Fitting a Nanobody to a Peanut Repeat Protein, One Substitution at a Time

The surface to be covered is a helical face of a pentatricopeptide repeat-containing protein from peanut (Arachis hypogaea), possibly one domain of it. It is crowded with charge: lysines and arginines sit among glutamates and aspartates, with a few greasy side chains between them. The binder is a nanobody, which reaches this face mainly with its three loops, CDR1, CDR2 and CDR3. All structures and effects here are computed from models and interface scoring; none is measured by experiment.

Target sequence: MVREILLEIKGSGVFPNRNTYNILVHGYCKLRWLKEAVEVVELMRANDMVPEIWTYNTIMRGLCNEGKVKEAISLRDDMESLRVMPDEVTYNTLIDGCFQWRGSVEAFK
Starting binder sequence: QVQLVESGGGLVQAGGSLRLSCAASGSDVSHNTMGWYRQAPGKQRELVAAILLFFSPTYADSVKGRFTLSRDNAKNTVYLQMNSLKPEDTAVYYCNVRLRRDYWGQGTQVTVSS

Modelled complex:
């Protein structure tokens, strides 16, 4: 459904703006559809939109809540590659994830 | 350090196919985003395809349906299958891995003749 709406928008000659993508990420995270949320972030990059740190932190929290701590760490690497530097929320999210799932200490590497 | 070695580029007729490979060495990047960018003369480097973690690949609109990105974690390698090639696909193709910064290969030339 959402993909079909995005295709309809593109067909009309109107492109999603930053707010459109932020709404999609928020919605996907609430649905626990983290794969789809991550895909929206990549679409933002493909359209020369740099995701906000809030966007990354929200997805990382979701990943950690599902025990996907390595994936959250990988997303931290992605955000740094765009020069979106981790903040306190980022590190607290990864630390909580590591303790909750007895995950890798890779968050601190 | 991460080193990226691209291969598979070359000259091909329009409508043809090529398969690009990018092997990563120096670090385990099996959980890092890898992808392909391209740069045509006089244009900015643009994303072609990226495989984000173990999720489905993302593609630029201009290559969607024609290009397929895949990953072999055992070989630390990503592949770009390019079908139905057009002259506008002519560019230098660069492999990328996102590991706290962007790491780039040297690039491989793809030339599509009419």
């Amino acid at each position: 459904m959402v993909r079909e709406i995005l295709l309809e928008i593109k067909g009309s000659g109107v492109f999603p703006n930053r707010n459109t993508y932020n709404i999609l990420v928020h919605g996907y995270c609430k649905l626990r559809w983290l794969k789809e949320a991550v895909e929206v972030v990549e679409l933002m990059r493909a359209n020369d939109m740099v995701p906000e740190i809030w966007t990354y932190n929200t997805i990382m929290r979701g990943l950690c809540n599902e025990g996907k701590v390595k994936e959250a760490i990988s997303l931290r690497d992605d955000m740094e590659s765009l020069r979106v530097m981790p903040d306190e929320v980022t590190y607290n999210t990864l630390i909580d994830g590591c303790f909750q799932w007895r995950g890798s200490v890779e968050a601190f590497k | 350090q991460v080193q990226l070695v691209e291969s598979g580029g070359g000259l091909v007729q329009a409508g043809g196919s090529l398969r690009l490979s990018c092997a990563a060495s120096g670090s385990d990047v099996s959980h890092n985003t890898m992808g392909w960018y391209r740069q045509a003369p006089g244009k900015q480097r643009e994303l072609v395809a990226a495989i984000l973690l173990f999720f489905s690949p993302t593609y630029a609109d201009s290559v969607k349906g024609r290009f397929t990105l895949s990953r072999d974690n055992a070989k630390n390698t990503v592949y770009l299958q390019m079908n139905s090639l057009k002259p506008e696909d002519t560019a230098v193709y660069y492999c990328n891995v996102r590991l706290r910064r962007d790491y780039w290969g040297q690039g491989t030339q793809v030339t599509v003749s009419s």

Residues are numbered sequentially along each chain. In the starting model, binder CDR1 uses H31, N32 and T33 to meet target K70, S74, D77 and D78. In CDR2, L52, L53, F54 and F55 lie over target K35, V38, E42, E71 and S74, while S56 hydrogen-bonds to K35. In CDR3, R98 pairs with target E42 and D78, and R100 with D77 and E80. This binder is the first baseline. Each candidate below alters the current baseline and replaces it only if predicted to bind better.

Problem: Does L99R, in CDR3, strengthen or weaken the complex with the target?
Solution: It weakens it greatly, by prediction, so the baseline stands. L99 makes only marginal contact with target D77. An arginine might be expected to welcome an acid, but the model gives R99 no dependable position. One possible reason is that the added positive charge sits poorly beside R98 and R100 and near the target's own arginines.

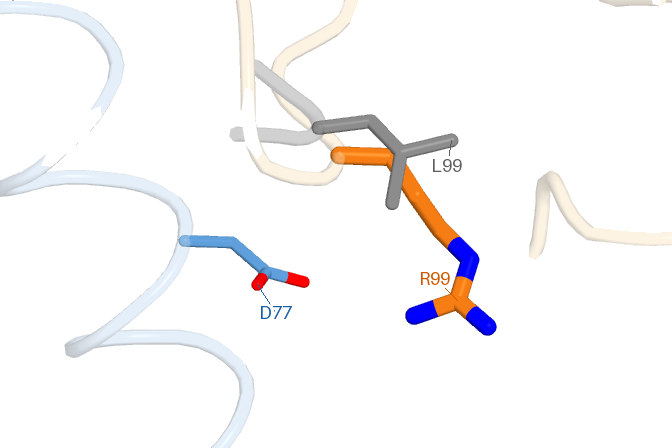
L99R laid onto the earlier design's pose, with the old side chain in gray, the new one in orange and target residue D77 in blue. Dashes in these pictures mark polar contacts in a single prediction; a bond that most other predictions lack is treated as absent in the text.

Problem: What's the verdict on N32A+S56F, one substitution in CDR1 and one in CDR2?
Solution: Unfavourable, with much weaker predicted binding; the baseline is kept. N32 hydrogen-bonds to target D77 and S56 to target K35. Neither alanine nor phenylalanine has a side chain that can replace those bonds, which may contribute to the loss. The pose is uncertain, and the pair doesn't show which change costs more.

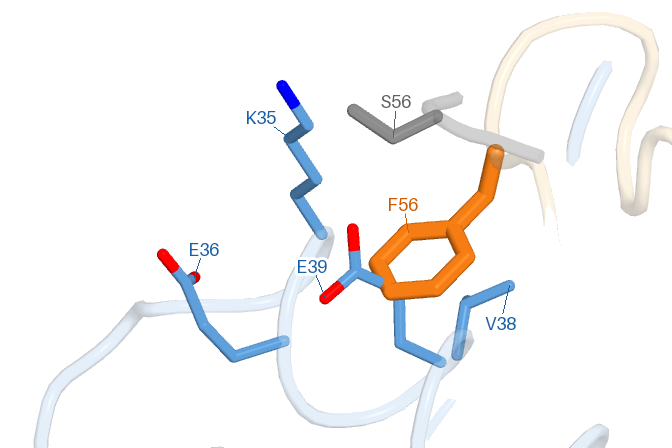
S56F laid onto the earlier design's pose, with target residues K35, E36, V38 and E39.

Problem: With respect to the target, does the S56F+P57E variant bind more tightly than the baseline?
Solution: No; predicted binding is much weaker, and the baseline is unchanged. Both positions are in CDR2. S56 holds target K35 through a hydrogen bond, whereas P57 has no lasting contact. Phenylalanine is bulkier than serine and lacks its hydroxyl, a likely handicap, but the share due to E57 can't be separated here.

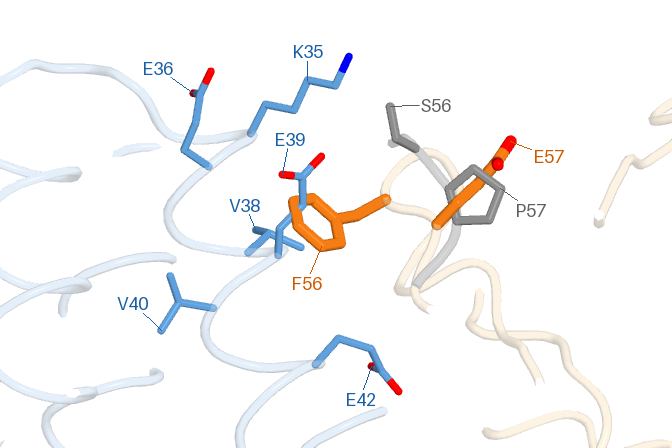
S56F and P57E laid onto the earlier design's pose, with target residues K35, E36, V38, E39, V40 and E42.

Problem: If the binder carried S56F+L99R, would its binding to the target get stronger?
Solution: No, it is predicted to weaken greatly instead, so neither change is carried forward. The candidate gives up the S56 hydrogen bond to target K35 in CDR2 and places a new positive charge near target D77 in CDR3. L99R already scores poorly alone on this baseline, so it may well contribute, though the modelled pose is too unsure to trace how.

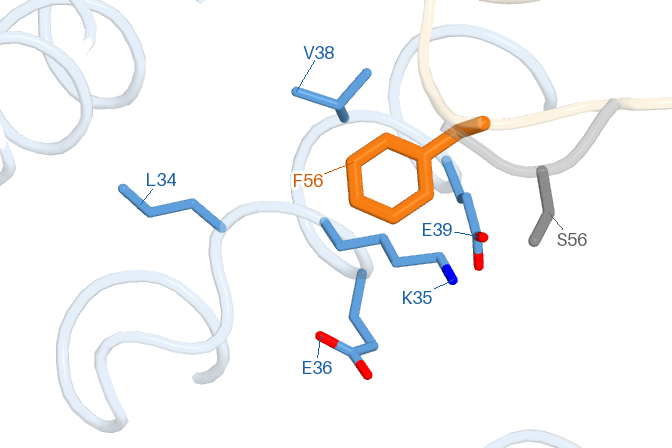
S56F laid onto the earlier design's pose, with target residues L34, K35, E36, V38 and E39.

Problem: Does H31Q+S56Q strengthen or weaken the complex with the target?
Solution: The model has it weakening the complex greatly, and the baseline stays. In CDR1, H31 lies against target K70, and its backbone hydrogen-bonds to S74. In CDR2, S56 bonds to K35. Glutamine is polar and could hydrogen-bond at either place, so lost polarity isn't the obvious cause. Its longer, flexible chain may fit less well, but no reliable pose confirms this.

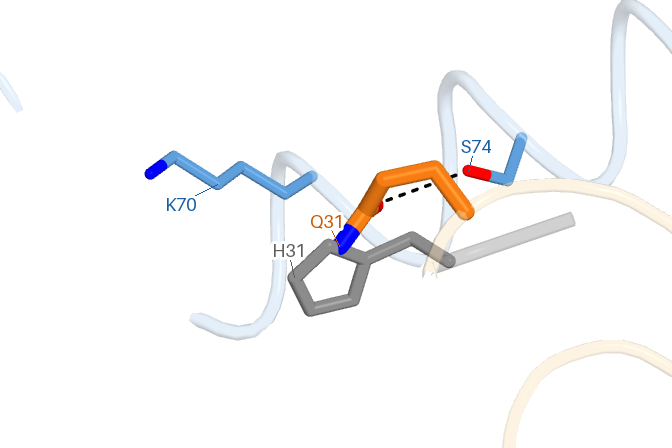
H31Q, with target residues K70 and S74.

Problem: What's the verdict on A50T+R100K?
Solution: Unfavourable, with much weaker predicted binding; both substitutions are dropped. A50, in CDR2, has no lasting target contact. R100, in CDR3, forms salt bridges with target D77 and E80. Lysine keeps the positive charge but not arginine's broad, flat charged group, which may matter between two acids. Because A50T comes along, that remains a suspicion.

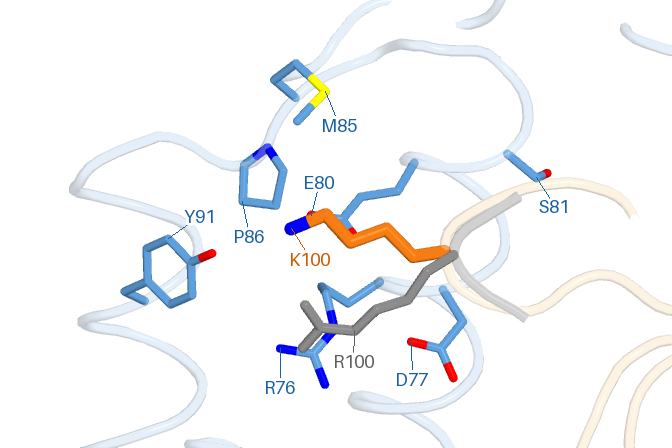
R100K laid onto the earlier design's pose, with target residues R76, D77, E80, S81, M85, P86 and Y91.

Problem: With respect to the target, does the S56F variant alone bind more tightly than the baseline?
Solution: No; binding is predicted to be weaker, and serine stays. With nothing else altered, the penalty belongs to this substitution. The small S56 hydrogen-bonds to target K35; phenylalanine is large and has no polar group to offer. Size, lost polarity or both could be responsible, and the uncertain pose doesn't settle it.

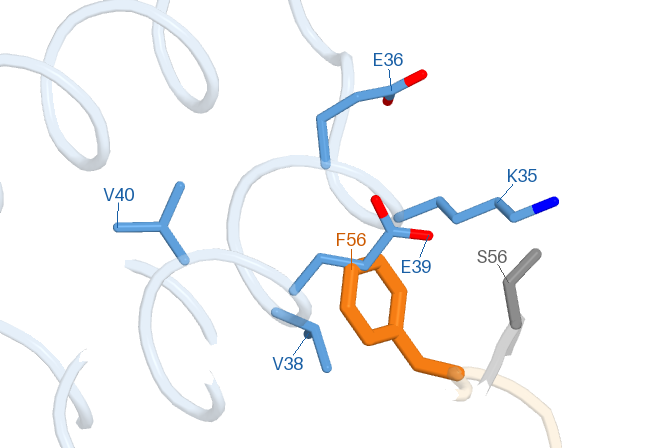
S56F laid onto the earlier design's pose, with target residues K35, E36, V38, E39 and V40.

Problem: If the binder carried P57E, would its binding to the target get stronger?
Solution: No, the prediction is that it would weaken, so P57 remains. Neither proline nor glutamate has a lasting target contact here, so the effect looks indirect. Nearby, F54 gains contact with target L34, K35 and L63, but F55 leaves K35 and V38, and R98 loses its salt bridge with D78. Those losses may outweigh the gains.

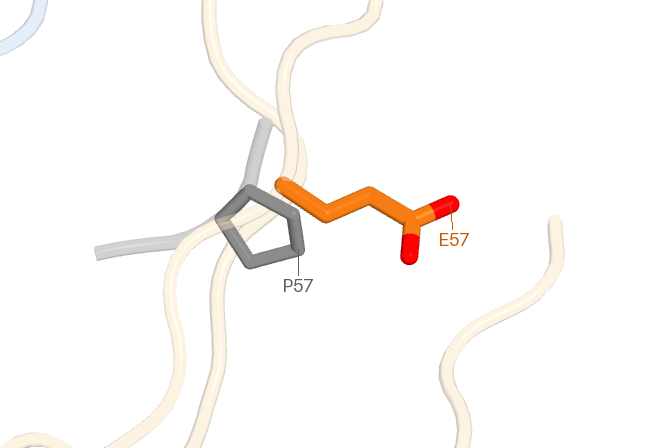
P57E, with no target residue close enough to be drawn.

Problem: Does L52M+D102Y strengthen or weaken the complex with the target?
Solution: It weakens it greatly in the model, leaving the baseline as it was. In CDR2, L52 rests against target V38 and E42, and methionine is also greasy, so that exchange looks mild on paper. In CDR3, D102 lies at the edge of target R45 and S81; tyrosine removes its negative charge near an arginine. That is a plausible cost, but the pair isn't separated and the pose is unclear.

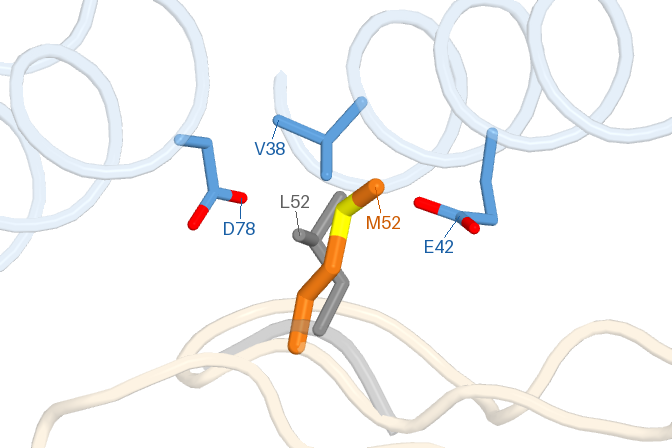
L52M laid onto the earlier design's pose, with target residues V38, E42 and D78.

Problem: What's the verdict on L53A+F54K, two neighbours in CDR2?
Solution: Favourable: predicted binding improves, and this candidate becomes the baseline. L53 covers target E71 and S74, and F54 also lies on E71. Afterwards A53 only grazes E71 and K54 has no lasting contact, while F55 gains L63 and S56 loses its bond to K35. Greasy side chains gain little from an acid such as E71, so removing two may help, though the contact list alone doesn't explain the gain.

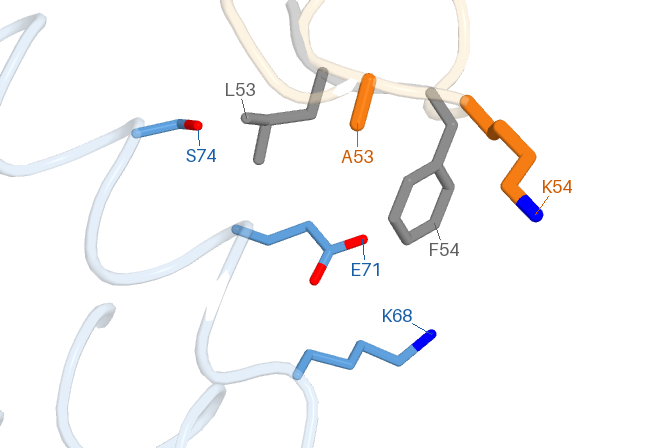
L53A and F54K, with target residues K68, E71 and S74.

Problem: With respect to the target, does the K54G variant bind more tightly than the baseline?
Solution: No, predicted binding is essentially unchanged, so K54 is retained. K54 has no lasting contact, and G54 only skims target E71. F55 now reaches E71 and the backbone of R100 bonds to that of S81, without a clear overall benefit. A side chain that holds nothing can apparently be removed at little cost.

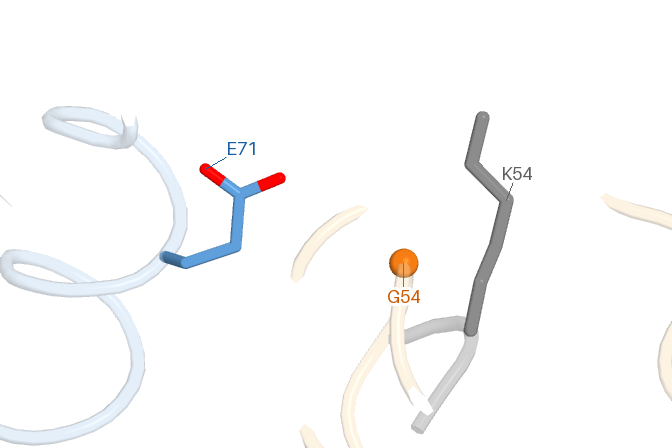
K54G, with target residue E71.

Problem: If the binder carried T33V, would its binding to the target get stronger?
Solution: No, it is predicted to weaken greatly, and T33 is kept. This CDR1 threonine hydrogen-bonds to target D78. Valine has nearly the same size and shape but no hydroxyl, so the loss of that polar group is a reasonable suspect. The variant's own pose is not dependable.

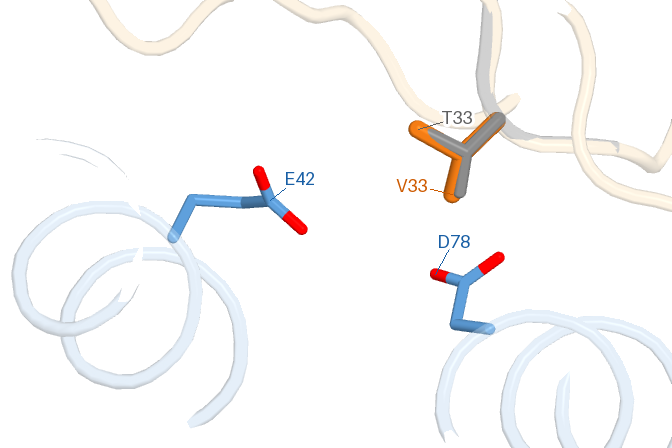
T33V laid onto the earlier design's pose, with target residues E42 and D78.

Problem: Does T33H strengthen or weaken the complex with the target?
Solution: By prediction it weakens it greatly, and the baseline holds. Unlike valine, histidine can still hydrogen-bond, so polarity alone doesn't seem to satisfy this position opposite target D78. Histidine is much larger than threonine, and the extra bulk may be poorly accommodated. Again, the model is unsure of the new arrangement.

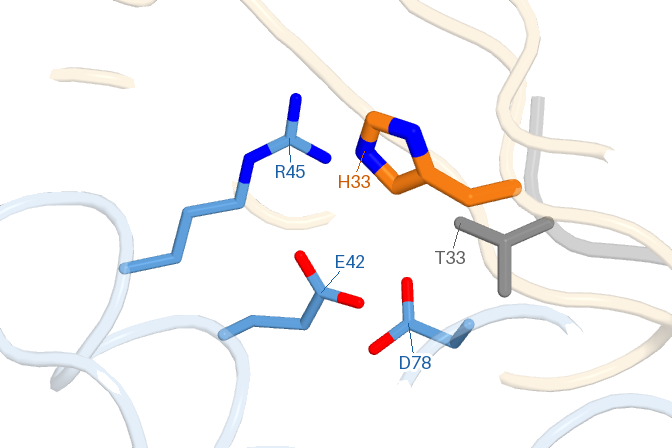
T33H, with target residues E42, R45 and D78.

Problem: What's the verdict on F55Y+D102I?
Solution: Unfavourable, with much weaker predicted binding; neither change is adopted. Yet Y55 keeps the contacts of F55 with target K35, V38 and L63, S56 regains its bond to K35, and I102 touches S81 more firmly than D102 does. These contacts don't explain the drop. The exchange of an acid for a greasy side chain at 102 is one candidate cause, and the added hydroxyl at 55 is another.

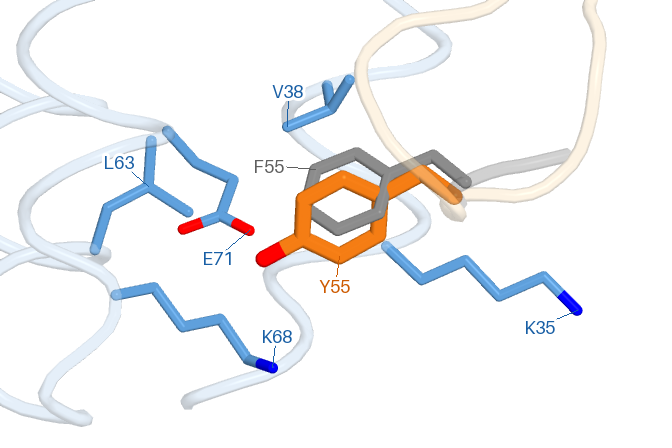
F55Y, with target residues K35, V38, L63, K68 and E71.

Problem: With respect to the target, does the L99K+R100Y variant bind more tightly than the baseline?
Solution: No; binding is predicted to be much weaker, and both CDR3 residues stay. L99 only brushes target D77, whereas R100 lies on D77 and E80 and forms a salt bridge with E80. Tyrosine can't supply that positive charge, and K99 is one position away from where it was. This may explain the loss, but the pose is unreliable and the changes come together.

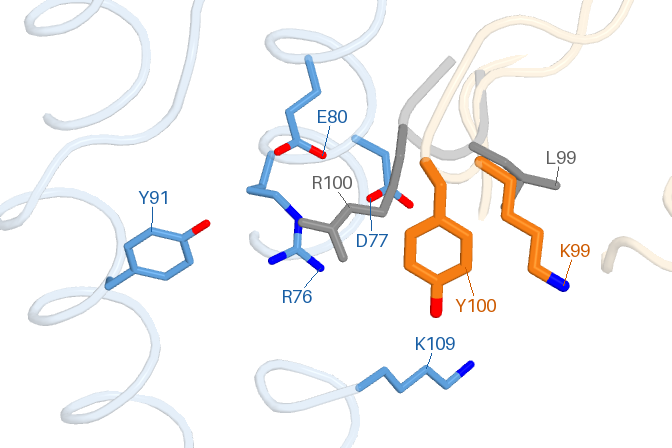
L99K and R100Y laid onto the earlier design's pose, with target residues R76, D77, E80, Y91 and K109.

Problem: If the binder carried P57E, now alongside A53 and K54, would its binding to the target get stronger?
Solution: Yes, it is predicted to get stronger, and E57 joins the baseline. The same substitution scores worse on the starting binder, so its value depends on its surroundings. E57 still touches nothing lasting. This time F55 gains target E71, while S56 gains contact with V38 and a side-chain hydrogen bond to the backbone of K35. The benefit therefore appears to come through its neighbours.

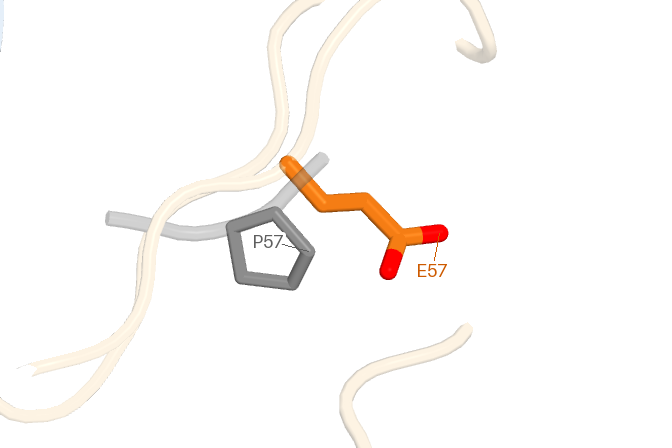
P57E, with no target residue close enough to be drawn.

Problem: Does L99R, tried on this newer baseline, strengthen or weaken the complex with the target?
Solution: It does neither, by prediction, so L99 stays. R99 makes the same marginal contact with target D77 as leucine. L52 gains E71 and S74, and the backbone of T33 gains a bond to S74, but R100 loses its side-chain bond to the backbone of K109. These changes may roughly cancel. The contacts don't show why the penalty seen on the starting binder is absent.

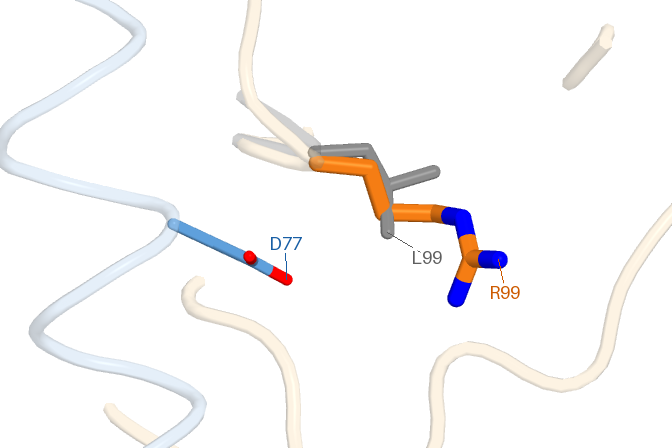
L99R, with target residue D77.

Problem: What's the verdict on F55Q+D102M?
Solution: Unfavourable, with much weaker predicted binding; the baseline is untouched. F55 now spreads over target L34, K35, V38, L63, K68 and E71, and D102 forms a salt bridge with R45. Glutamine has no aromatic ring and methionine no charge, so both contacts are probably compromised. Their separate costs remain unknown, and the pose is uncertain.

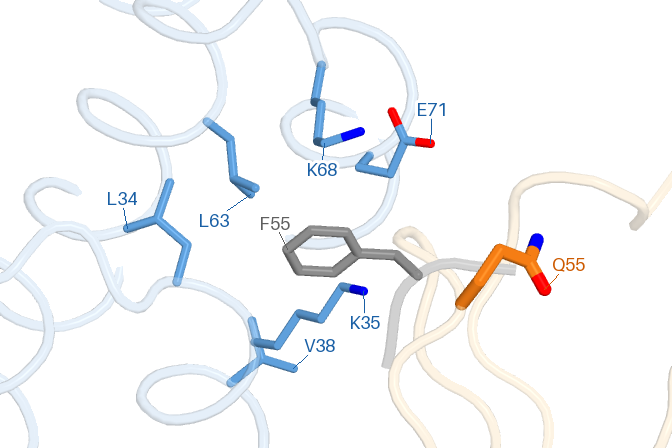
F55Q laid onto the earlier design's pose, with target residues L34, K35, V38, L63, K68 and E71.

Problem: With respect to the target, does the H31Y+L99I variant bind more tightly than the baseline?
Solution: Yes, it is predicted to bind more tightly, and it becomes the baseline. Y31 keeps H31's contact with target K70 and its backbone bond to S74, and adds E71. I99 still only grazes D77. L52 gains E71 and S56 gains K35, while D61 loses a salt bridge with R3 and R100 loses some contact with D77. Tyrosine's larger aromatic surface may help, but the pair shares the credit.

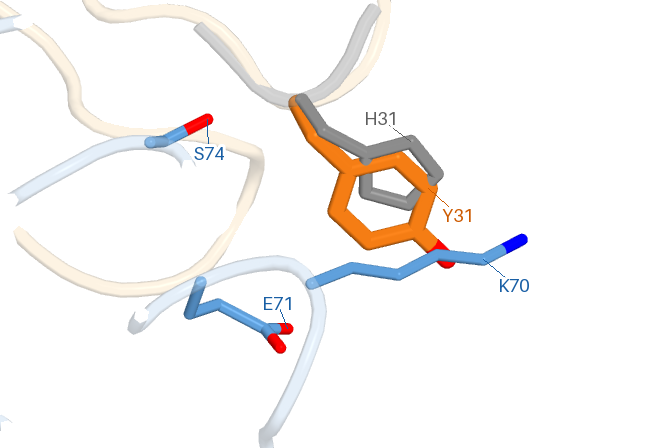
H31Y, with target residues K70, E71 and S74.

The best design overall is this last candidate, carrying H31Y, L53A, F54K, P57E and L99I. It is predicted to bind far better than the starting binder, through an interface modelled with confidence.

Final binder sequence: QVQLVESGGGLVQAGGSLRLSCAASGSDVSYNTMGWYRQAPGKQRELVAAILAKFSETYADSVKGRFTLSRDNAKNTVYLQMNSLKPEDTAVYYCNVRIRRDYWGQGTQVTVSS

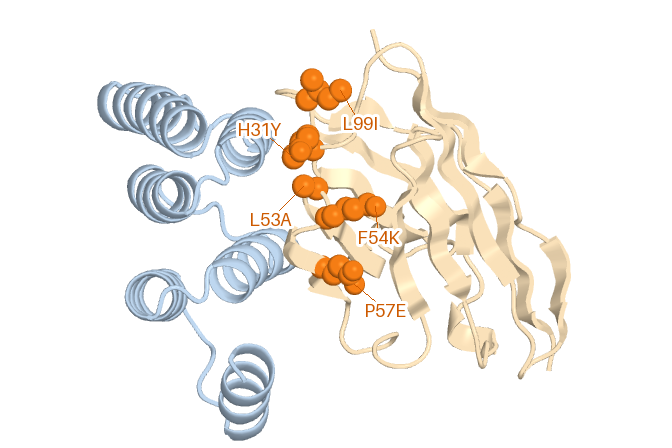
The whole final complex, with the target in pale blue, the binder in pale orange and the side chains that differ from the start as orange spheres.

What does this target want from a binder? The predictions favor opposite charges on its charged helices. In CDR3, R98 pairs with target E42 and D78, though it is never varied, and R100 pairs with D77 and E80. Lysine and tyrosine at 100 both come with large losses, each beside another change. D102 pairs with R45, and its replacements by tyrosine, isoleucine and methionine all fare badly, again always in company. Keeping an acid there is the cautious choice.

In CDR1, position 33 favors a small side chain with a hydroxyl: valine and histidine each fail alone in the predictions. N32 is best kept for its bond to D77, though its only test is a paired one. Position 31 appears to suit an aromatic residue that can lie along K70 and E71.

In CDR2, F55 is the greasy centre, set among L34, L63 and the carbon chains of K35 and K68. Changes there look risky, but none is tested alone. S56 should stay small and polar, since phenylalanine is predicted to hurt by itself. L52 offers a greasy contact with V38. Positions 53 and 54 don't need large greasy side chains, and 54 tolerates lysine or glycine equally.

Finally, avoid judging a substitution once and for all. P57E and L99R both score differently once the surrounding loop has changed, so the predictions favor retesting peripheral positions whenever the baseline moves.